# Refining a minibinder against a DJ-1/PfpI domain protein

The starting design is a 68-residue minibinder that lays its β-strands against a DJ-1/PfpI domain-containing protein from Faecalibaculum rodentium. All structures and binding outcomes described here come from computation, not from measurement.

Target sequence, possibly a single domain of the protein: MNTTDTKTAAILLAPGFEEIEALTPFDLLRRAGIDTTLVSVENKTGCTGTMGLEVTGLTPMKDYDFTKADALIIPGGPGYEVLEQNQEVTDLIQSFGRDKTLGAICAGSSIPGKLGLYKDRDYTVVPDLNGDFGGTFEKVHAVISGNIVTGISVGGAFEFALDLIRVLKSPEAADDIARATCWTL

Starting binder sequence: MKIEKIKIPIESEEDYKEFIEDLEEYLKKYFKRRKLETGDIIFVSEKTTYFVKRRPGYVTIYIFTKEN

Structure prediction before any mutation:
């Protein structure tokens, strides 16, 4: 339990991002009092998801101060290819996976895997993009491995977000959000 | 916050219930059990929380320890 500080998170969006995988952690982390920002890797203020939803009000990546963020969150969708081909993004993923909190879901979870961040760790990823990542693949909705949280796909987005809250705040904080959102009756 | 993890194979509903009862008996001196709204179970002490999540075929126990 932190005594004073608000936790901060950045969700990286590229064209073709998966709407549920990005917006579920955006919504749930904010409910938990985590200052969560949608960040455009293309340095724009808008982005269109893989299902055609246009989101505006994004912070351009060049204008976001990642040194003050506690967590970096990588959604899936076809946009994961834009993310993994961007050196600044892959450098951020390595830095947060090493020193801070990293969340990655679905195809987005394949990126830290390819970077070696799952070595000797449990993880999950959309099965079609699983690989030889040096860790233990778990076919479950979401996995906590110390400072790294992974989600399997769209169907795991809610548990992925709750696990992020558990890591950034506490199991009790995540339970409050699960109750407030009627996750279990 | 330091987070550790233990995975324990648990095949049947009966084995799961026995495991939870044994865990509670082992921890009861220093921990209080709470059932969360998610259906998951936690055992809470001043510094440490055991968060128990049931998976197909096994149980994962996350151990959250507060750092000084």
């Amino acid at each position: 339990m932190n005594t004073t500080d608000t936790k901060t998170a950045a969700i990286l969006l590229a064209p073709g991002f998966e709407e549920i995988e990005a917006l579920t952690p955006f919504d749930l982390l904010r409910r938990a009092g985590i200052d969560t920002t949608l960040v455009s890797v293309e340095n724009k203020t808008g982005c269109t998801g893989t299902m055609g939803l246009e989101v505006t009000g994004l912070t351009p990546m060049k204008d976001y101060d990642f040194t003050k963020a506690d967590a970096l969150i990588i959604p899936g969708g076809p946009g994961y290819e834009v993310l993994e081909q961007n050196q600044e993004v892959t450098d951020l993923i390595q830095s947060f996976g090493r020193d801070k909190t990293l969340g990655a879901i679905c195809a987005g979870s394949s990126i830290p895997g390819k970077l070696g961040l799952y070595k000797d760790r449990d993880y999950t990823v959309v099965p079609d993009l699983n690989g030889d990542f040096g860790g233990t693949f778990e076919k479950v909705h979401a996995v906590i491995s110390g400072n790294i949280v992974t989600g399997i796909s769209v169907g795991g987005a809610f548990e992925f977000a709750l696990d992020l809250i558990r890591v950034l705040k506490s199991p009790e904080a995540a339970d409050d959000i699960a109750r407030a959102t009627c996750w279990t009756l | 916050m330091k987070i550790e993890k233990i995975k324990i194979p648990i095949e049947s509903e009966e084995d799961y219930k026995e495991f939870i009862e044994d865990l509670e008996e082992y921890l009861k001196k220093y921990f209080k059990r709470r059932k969360l709204e998610t259906g998951d179970i936690i055992f809470v002490s001043e510094k440490t929380t055991y968060f128990v999540k049931r998976r197909p075929g096994y149980v994962t126990i996350y151990i959250f320890t507060k750092e000084n």

Residues numbered above 100 belong to the target, and all others to the binder. On one side of the interface, the binder's Lys5, Lys7, Lys53 and Arg55 form salt bridges among the target's Asp122, Glu138 and Glu159. In the middle, Tyr62 rests on the target's Ile144, while Phe51 and Phe64 lie against Arg166. On the other side, the binder's second strand runs past a helical stretch carrying Glu172, Asp175, Asp176 and Arg179. Each mutant is made from the running best, initially this design, and compared with it.

Mutant 1 is F51Q+Y58N. The binder's Phe51, on strand 4, packs against the target's Arg166, and Tyr58, on strand 5, hydrogen-bonds to Glu138. This variant is predicted to be a worse binder than the running best. Gln51 still lies against Arg166 and adds a hydrogen bond, but Asn58 has no lasting contact. Small amides may be poor substitutes for aromatic rings at one or both positions. The starting design stays.

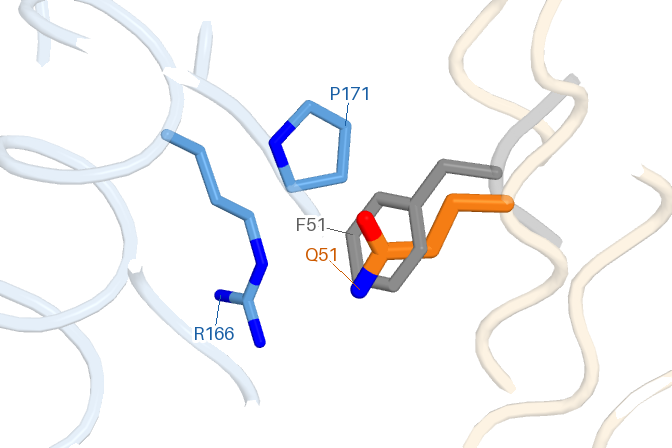
F51Q is shown near the target's Arg166 and Pro171, with the old side chain gray, the new one orange and target residues blue. Throughout, dashed lines are the polar contacts of just the one model drawn; some don't hold up in repeat predictions, and the text doesn't count them.

Mutant 2 is K53L+F64E. Lys53, on strand 4, pairs with the target's Glu159 but sits near the like-charged Arg166. Phe64, on strand 5, packs against Arg166 and Pro171. The variant is expected to bind far less avidly than the running best. No reliable bound arrangement emerges, so new contacts cannot be read. Losing a salt bridge and putting a charge in place of a packed ring could each contribute. Neither mutation is kept.

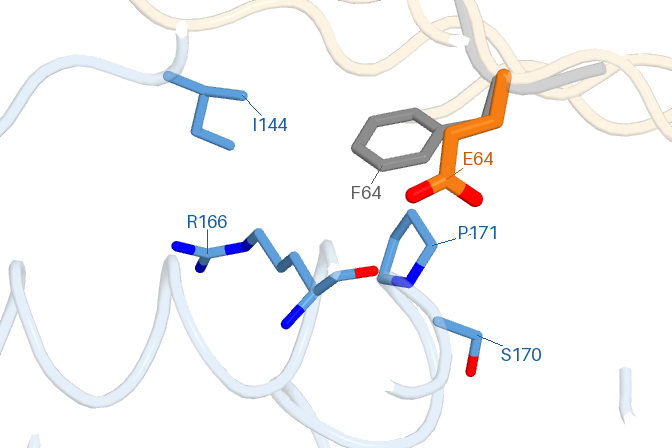
F64E, overlaid on the earlier design's pose, is shown with the target's Ile144, Arg166, Ser170 and Pro171.

Mutant 3 is I42V+F64H. Ile42, on strand 3, leans on the target's Glu172, and Phe64 covers Arg166 and Pro171. At first look, the prediction is that the pair hurts binding badly. Again the model cannot place the binder with confidence. Histidine retains a ring but is smaller and more polar, and valine is a carbon short of isoleucine, so both may weaken packing. The starting design remains the running best.

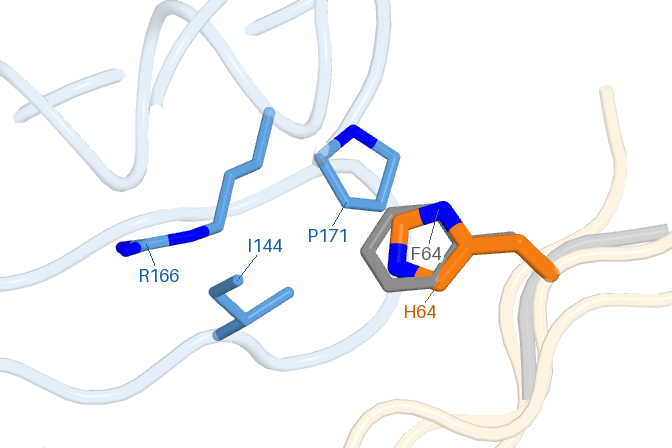
F64H is shown with the target's Ile144, Arg166 and Pro171.

Mutant 4 is L36E+E37N, both on strand 2. Leu36 packs against the target's Asp175. Glu37 lies against Asp175 and Arg179, with backbone hydrogen bonds to Asp175 and Thr184. The variant's computed binding outperforms the running best. Glu36 only grazes Asp175 and Arg179, while Asn37 settles against Ala178 and Thr184. Elsewhere, the binder's Thr38 reaches Trp183 and Val44 reaches Glu172. A short, neutral residue at 37 may fit better beside the acidic Asp175, although neither mutation is tested alone. Both are carried forward.

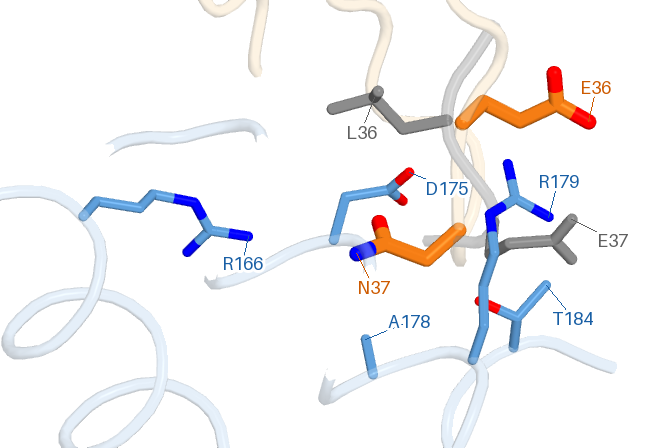
L36E+E37N is shown with the target's Arg166, Asp175, Ala178, Arg179 and Thr184.

Mutant 5 is K35R. Lys35, also on strand 2, hydrogen-bonds through its backbone to the target's Arg179. In the model, this variant is a better binder than the running best. Arg35 forms salt bridges with Glu172, Asp175 and Asp176, despite the nearby positive charge of Arg179. The binder's Arg34 gives up its bridges to those aspartates, but Arg33 gains one to Glu172, and Asn37 now hydrogen-bonds to Asp175 and Thr184. Arginine's broad guanidinium group probably spans the acidic cluster better than lysine's single amine. K35R joins the running best.

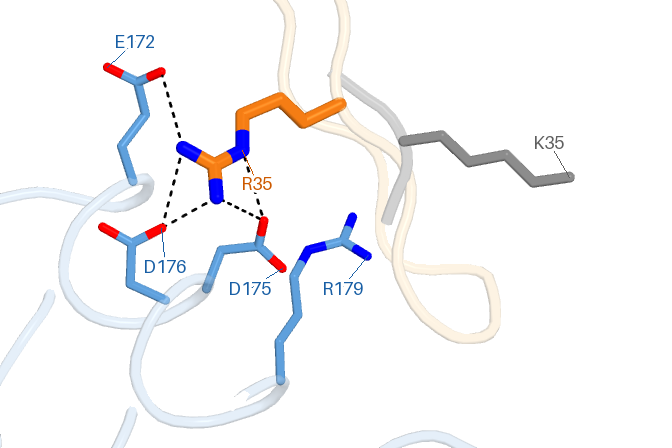
K35R is shown with the target's Glu172, Asp175, Asp176 and Arg179.

Mutant 6 is F64E alone, replacing the ring that rests on the target's Arg166 and Pro171. It is expected to bind far less avidly than the running best. The model finds no convincing way to dock it. This mutation is therefore damaging even without the K53L of mutant 2. Glutamate might seem a natural partner for Arg166, but the site apparently needs a nonpolar surface against the proline ring and arginine's aliphatic stem. Phe64 stays.

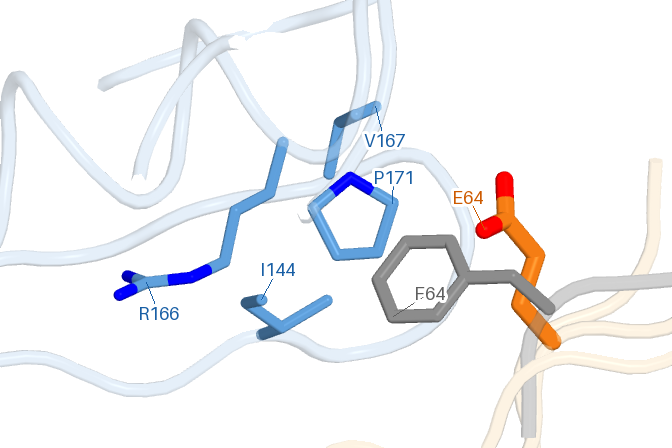
F64E is shown with the target's Ile144, Arg166, Val167 and Pro171.

Mutant 7 is K5Y+F64N. Lys5, on strand 1, forms salt bridges with the target's Asp122 and Glu138, while Phe64 packs on Arg166 and Pro171. Computationally, the pair seems to hurt binding severely. Tyr5 packs against Asp122 and hydrogen-bonds to it, but offers no charge. Asn64 merely brushes Ser170 and Pro171, and the binder's Arg35 and Ile42 lose Glu172. The result fits a need for phenylalanine at 64, though the lost lysine may share the blame. Both mutations are dropped.

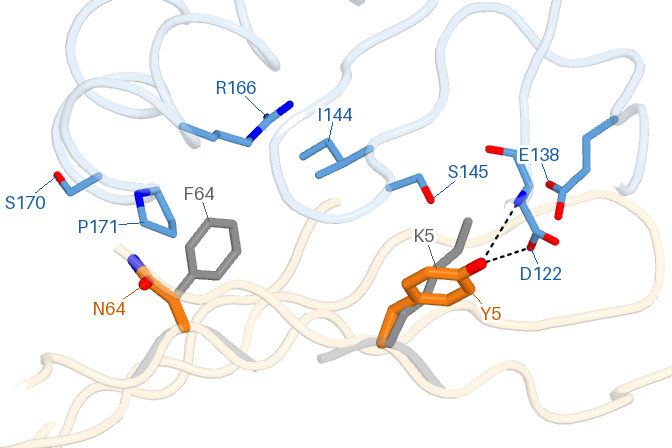
K5Y+F64N is shown with the target's Asp122, Glu138, Ile144, Arg166 and Pro171 among the surrounding residues.

Mutant 8 is K7Y+E36H. Lys7, on strand 1, pairs with the target's Asp122, and the backbone of Glu36 hydrogen-bonds to Arg179. The variant's predicted binding underperforms the running best. Tyr7 hydrogen-bonds to Asp122 and Glu138, and His36 to Asp175. Arg34 regains Asp175 and Asp176, but Arg33 and Arg35 both let go of Glu172. The new contacts apparently do not repay the lost salt bridges, and the running best is unchanged.

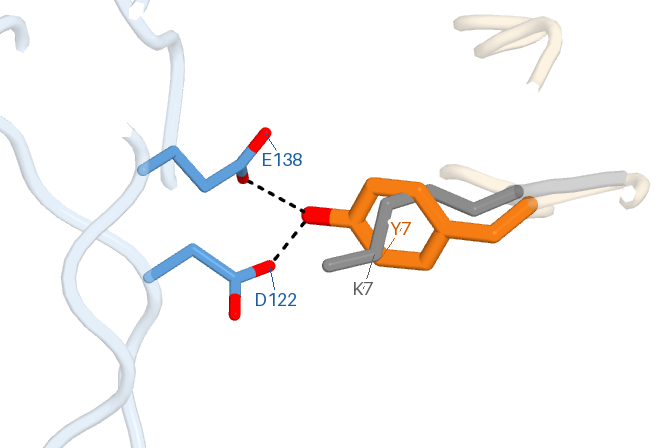
K7Y is shown with the target's Asp122 and Glu138.

Mutant 9 is N37Q. Asn37 hydrogen-bonds to the target's Asp175 and Thr184 and packs against Arg179 and Thr184. The variant is modelled as a far worse binder than the running best. Gln37 keeps the packing but loses the hydrogen bonds, and Arg33 and Arg35 again part from Glu172. One extra methylene probably carries the amide past its partners and disturbs the strand. Glutamine is as long as the original glutamate, which suggests that length matters here and removing the charge is not enough. Asn37 stays.

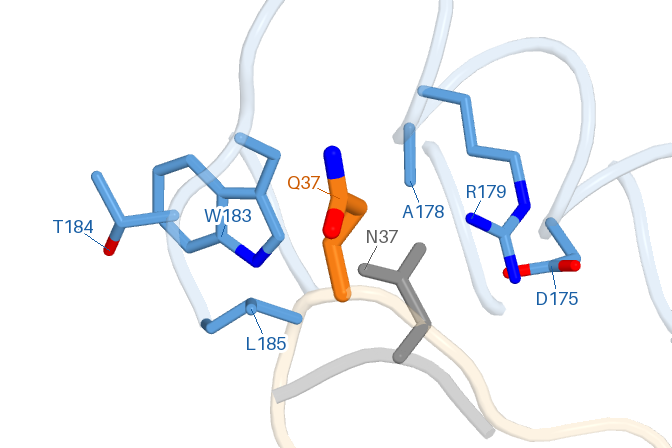
N37Q is shown with the target's Asp175, Ala178, Arg179, Trp183, Thr184 and Leu185.

Mutant 10 is I42V alone. In the running best, Ile42 packs against the target's Pro171, Glu172 and Asp175. The variant is predicted to bind less avidly. Val42 reaches only Pro171, so isoleucine's additional carbon seems to fill useful space against the helix. The setback is milder than in mutant 3, hinting that F64H adds to the damage there, although the parent designs differ. Ile42 is retained.

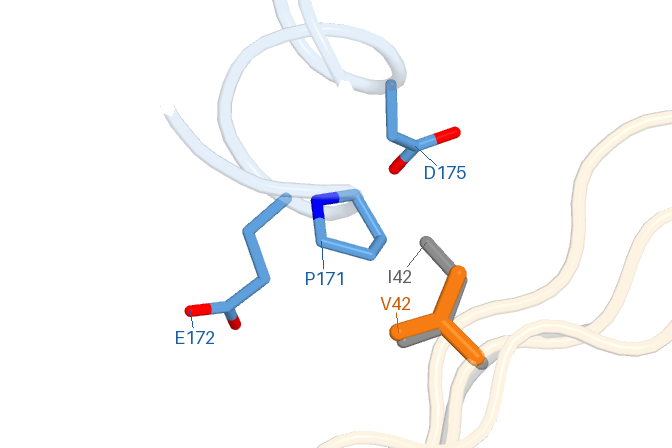
I42V is shown with the target's Pro171, Glu172 and Asp175.

Mutant 11 is R35Y. Arg35 forms salt bridges with the target's Glu172, Asp175 and Asp176. In the prediction, this mutation seems to hurt binding. Tyr35 makes only glancing contact with Glu172 and Asp175. The binder's Thr49 gains a hydrogen bond to Glu172, but Arg33 loses that residue and Asn37 loses its bond to Thr184. Since arginine is favored over both lysine and tyrosine, the position probably needs charge and shape together. Arg35 stays.

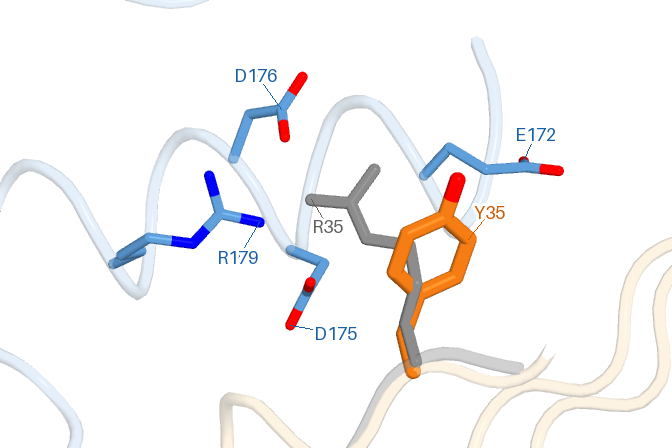
R35Y is shown with the target's Glu172, Asp175, Asp176 and Arg179.

Mutant 12 is T38G+T49E. Thr38, in a loop, hydrogen-bonds to the backbone of the target's Leu185, and Thr49, on strand 4, packs against Pro171. The variant's modelled binding outperforms the running best. Gly38 scarcely meets Thr184, while Glu49 keeps Pro171 and hydrogen-bonds to the backbone of Glu172, despite their like charges. Ile42 loses Glu172, and Tyr62 loses a hydrogen bond to the Ile144 backbone. Glu49 may cap the start of the target's helix, and glycine may relax the loop, but their effects cannot be separated. Both are carried forward.

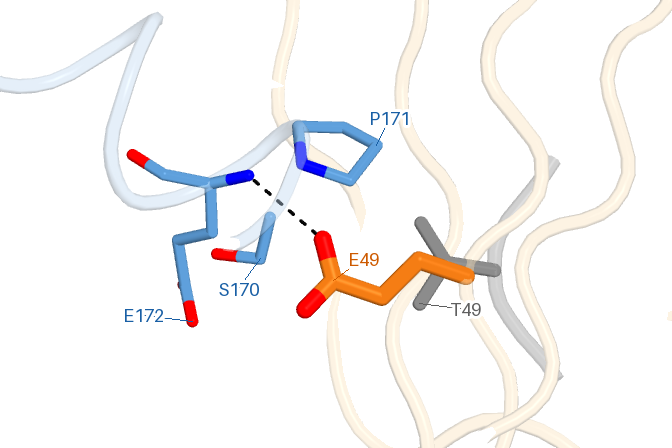
T49E is shown with the target's Ser170, Pro171 and Glu172.

Mutant 13 is F51W+Y62E. Phe51 now packs against the target's Arg166 and Pro171, and Tyr62, on strand 5, against Ile144. The variant is computed to be a far worse binder than the running best. It yields no trustworthy bound structure. Tryptophan may crowd the center of the interface, or glutamate may be ill suited to the nonpolar Ile144. Neither mutation is adopted.

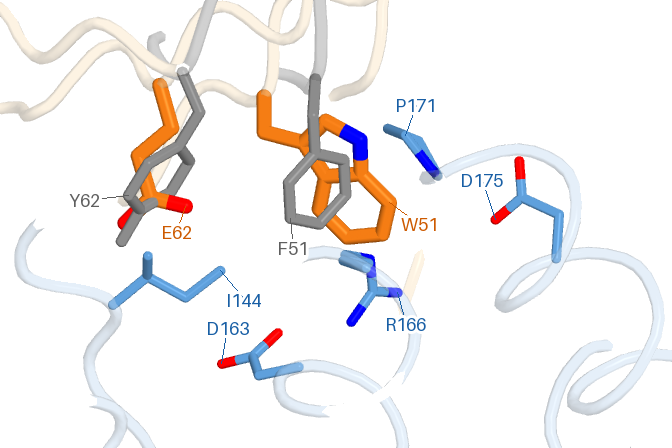
F51W+Y62E is shown with the target's Ile144, Asp163, Arg166, Pro171 and Asp175.

Mutant 14 is R55Q+Y58F. Arg55, on strand 4, packs on the target's Val140, hydrogen-bonds to the Ala142 backbone and pairs with Glu159. Tyr58 hydrogen-bonds to Glu138. The variant is expected to bind less avidly than the running best. Gln55 only skims Val140, and Phe58 has no persistent partner. Lys5 also loses its bond to the Ile144 backbone, and Asp40 its salt bridge to Arg166. Glutamine probably lacks the reach and charge that position 55 needs. The running best stands.

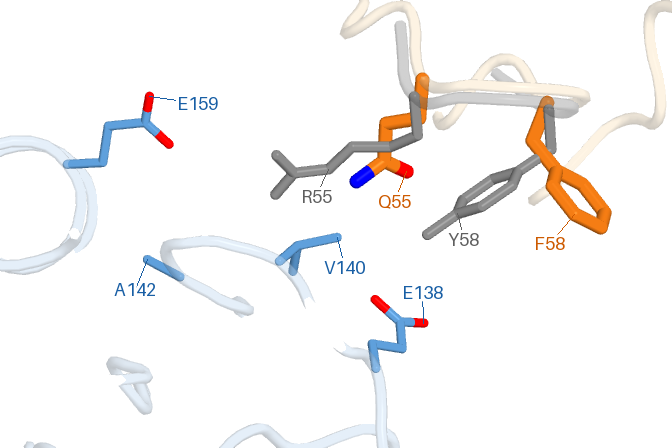
R55Q+Y58F is shown with the target's Glu138, Val140, Ala142 and Glu159.

Mutant 15 is R33K+R55Q. Arg33, on strand 2, pairs with the target's Glu172, and Arg55 engages Val140, Ala142 and Glu159. By prediction, the pair appears to hurt binding. Lys33 preserves its salt bridge, whereas Gln55 again hardly reaches Val140. The same Lys5 and Asp40 contacts disappear, along with Tyr58's bond to Glu138. R55Q is common to this mutant and the previous one, making it the likelier cause, though it is not tested alone. Neither mutation is kept.

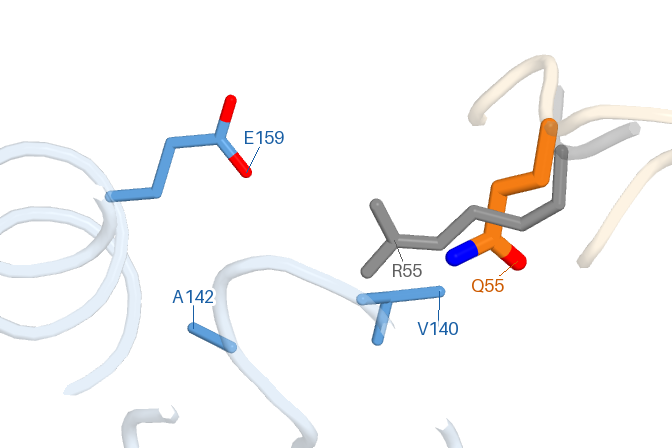
R55Q is shown with the target's Val140, Ala142 and Glu159.

Mutant 16 is F51Y, adding a hydroxyl to a ring that lies against the target's Arg166 and Pro171. Its predicted binding parallels the running best. Tyr51 keeps that packing and hydrogen-bonds to Arg166, while the binder's Asp40 loses its salt bridge to the same arginine. One polar contact may simply replace another. Together with mutants 1 and 13, this suggests that a six-membered aromatic ring suits the position. Phe51 stays.

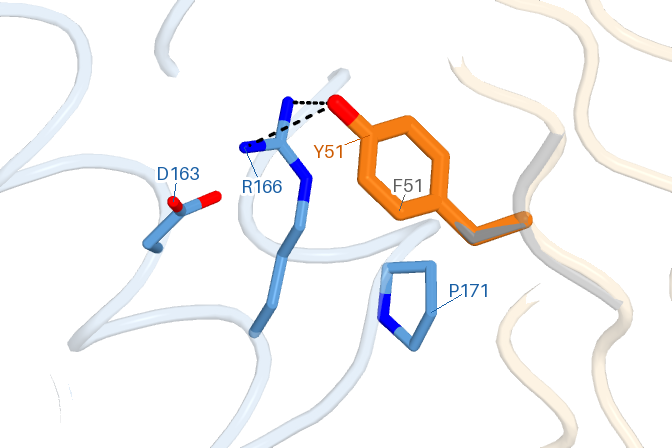
F51Y is shown with the target's Asp163, Arg166 and Pro171.

Mutant 17 is F19L+Y58F. Phe19, in the binder's helix, has no regular contact with the target, and Tyr58 hydrogen-bonds to Glu138. The variant is predicted to be about as good a binder as the running best. Leu19 likewise makes no lasting contact, and Phe58 just grazes Glu138. The tyrosine's hydrogen bond thus appears dispensable, which points further toward R55Q as the problem in mutant 14. Neither mutation is carried forward.

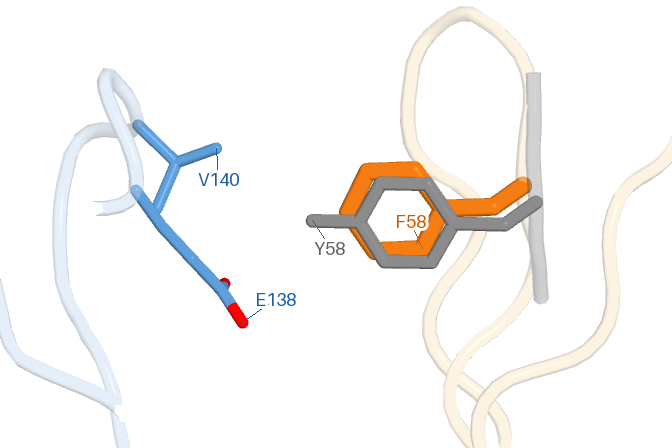
Y58F is shown with the target's Glu138 and Val140.

The best design overall is mutant 12, which carries K35R+L36E+E37N+T38G+T49E relative to the start. It is predicted to bind far better than the starting design, and its interface is modelled with confidence.

Final binder sequence: MKIEKIKIPIESEEDYKEFIEDLEEYLKKYFKRRRENGGDIIFVSEKTEYFVKRRPGYVTIYIFTKEN

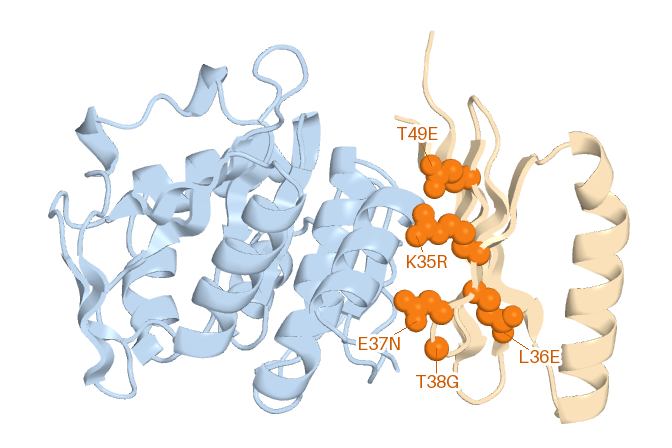
The final complex is shown with the target pale blue, the binder pale orange and the side chains that differ from the start as orange spheres.

Against this target, the predictions favor a well-packed center flanked by positive charges. In the center, they favor phenylalanine at binder position 64 and phenylalanine or tyrosine at 51, over the target's Arg166 and Pro171, with isoleucine at 42 against the helix. On one flank, they favor arginine at 35 facing Glu172, Asp175 and Asp176, a basic residue at 33, and the short asparagine at 37 bonding to Asp175 and Thr184. Glu36 is favored as tested together with Asn37, and Gly38 together with Glu49. On less direct evidence from paired mutations, they favor keeping Tyr62 on Ile144, Arg55 and Lys53 toward Glu159, and Lys5 and Lys7 toward Asp122 and Glu138. Position 19 and the hydroxyl at 58 appear to have some latitude. The predictions disfavor polar or charged replacements at 64, a longer side chain at 37, a shorter one at 42, and neutral residues in place of the charges that meet the target's acidic patches.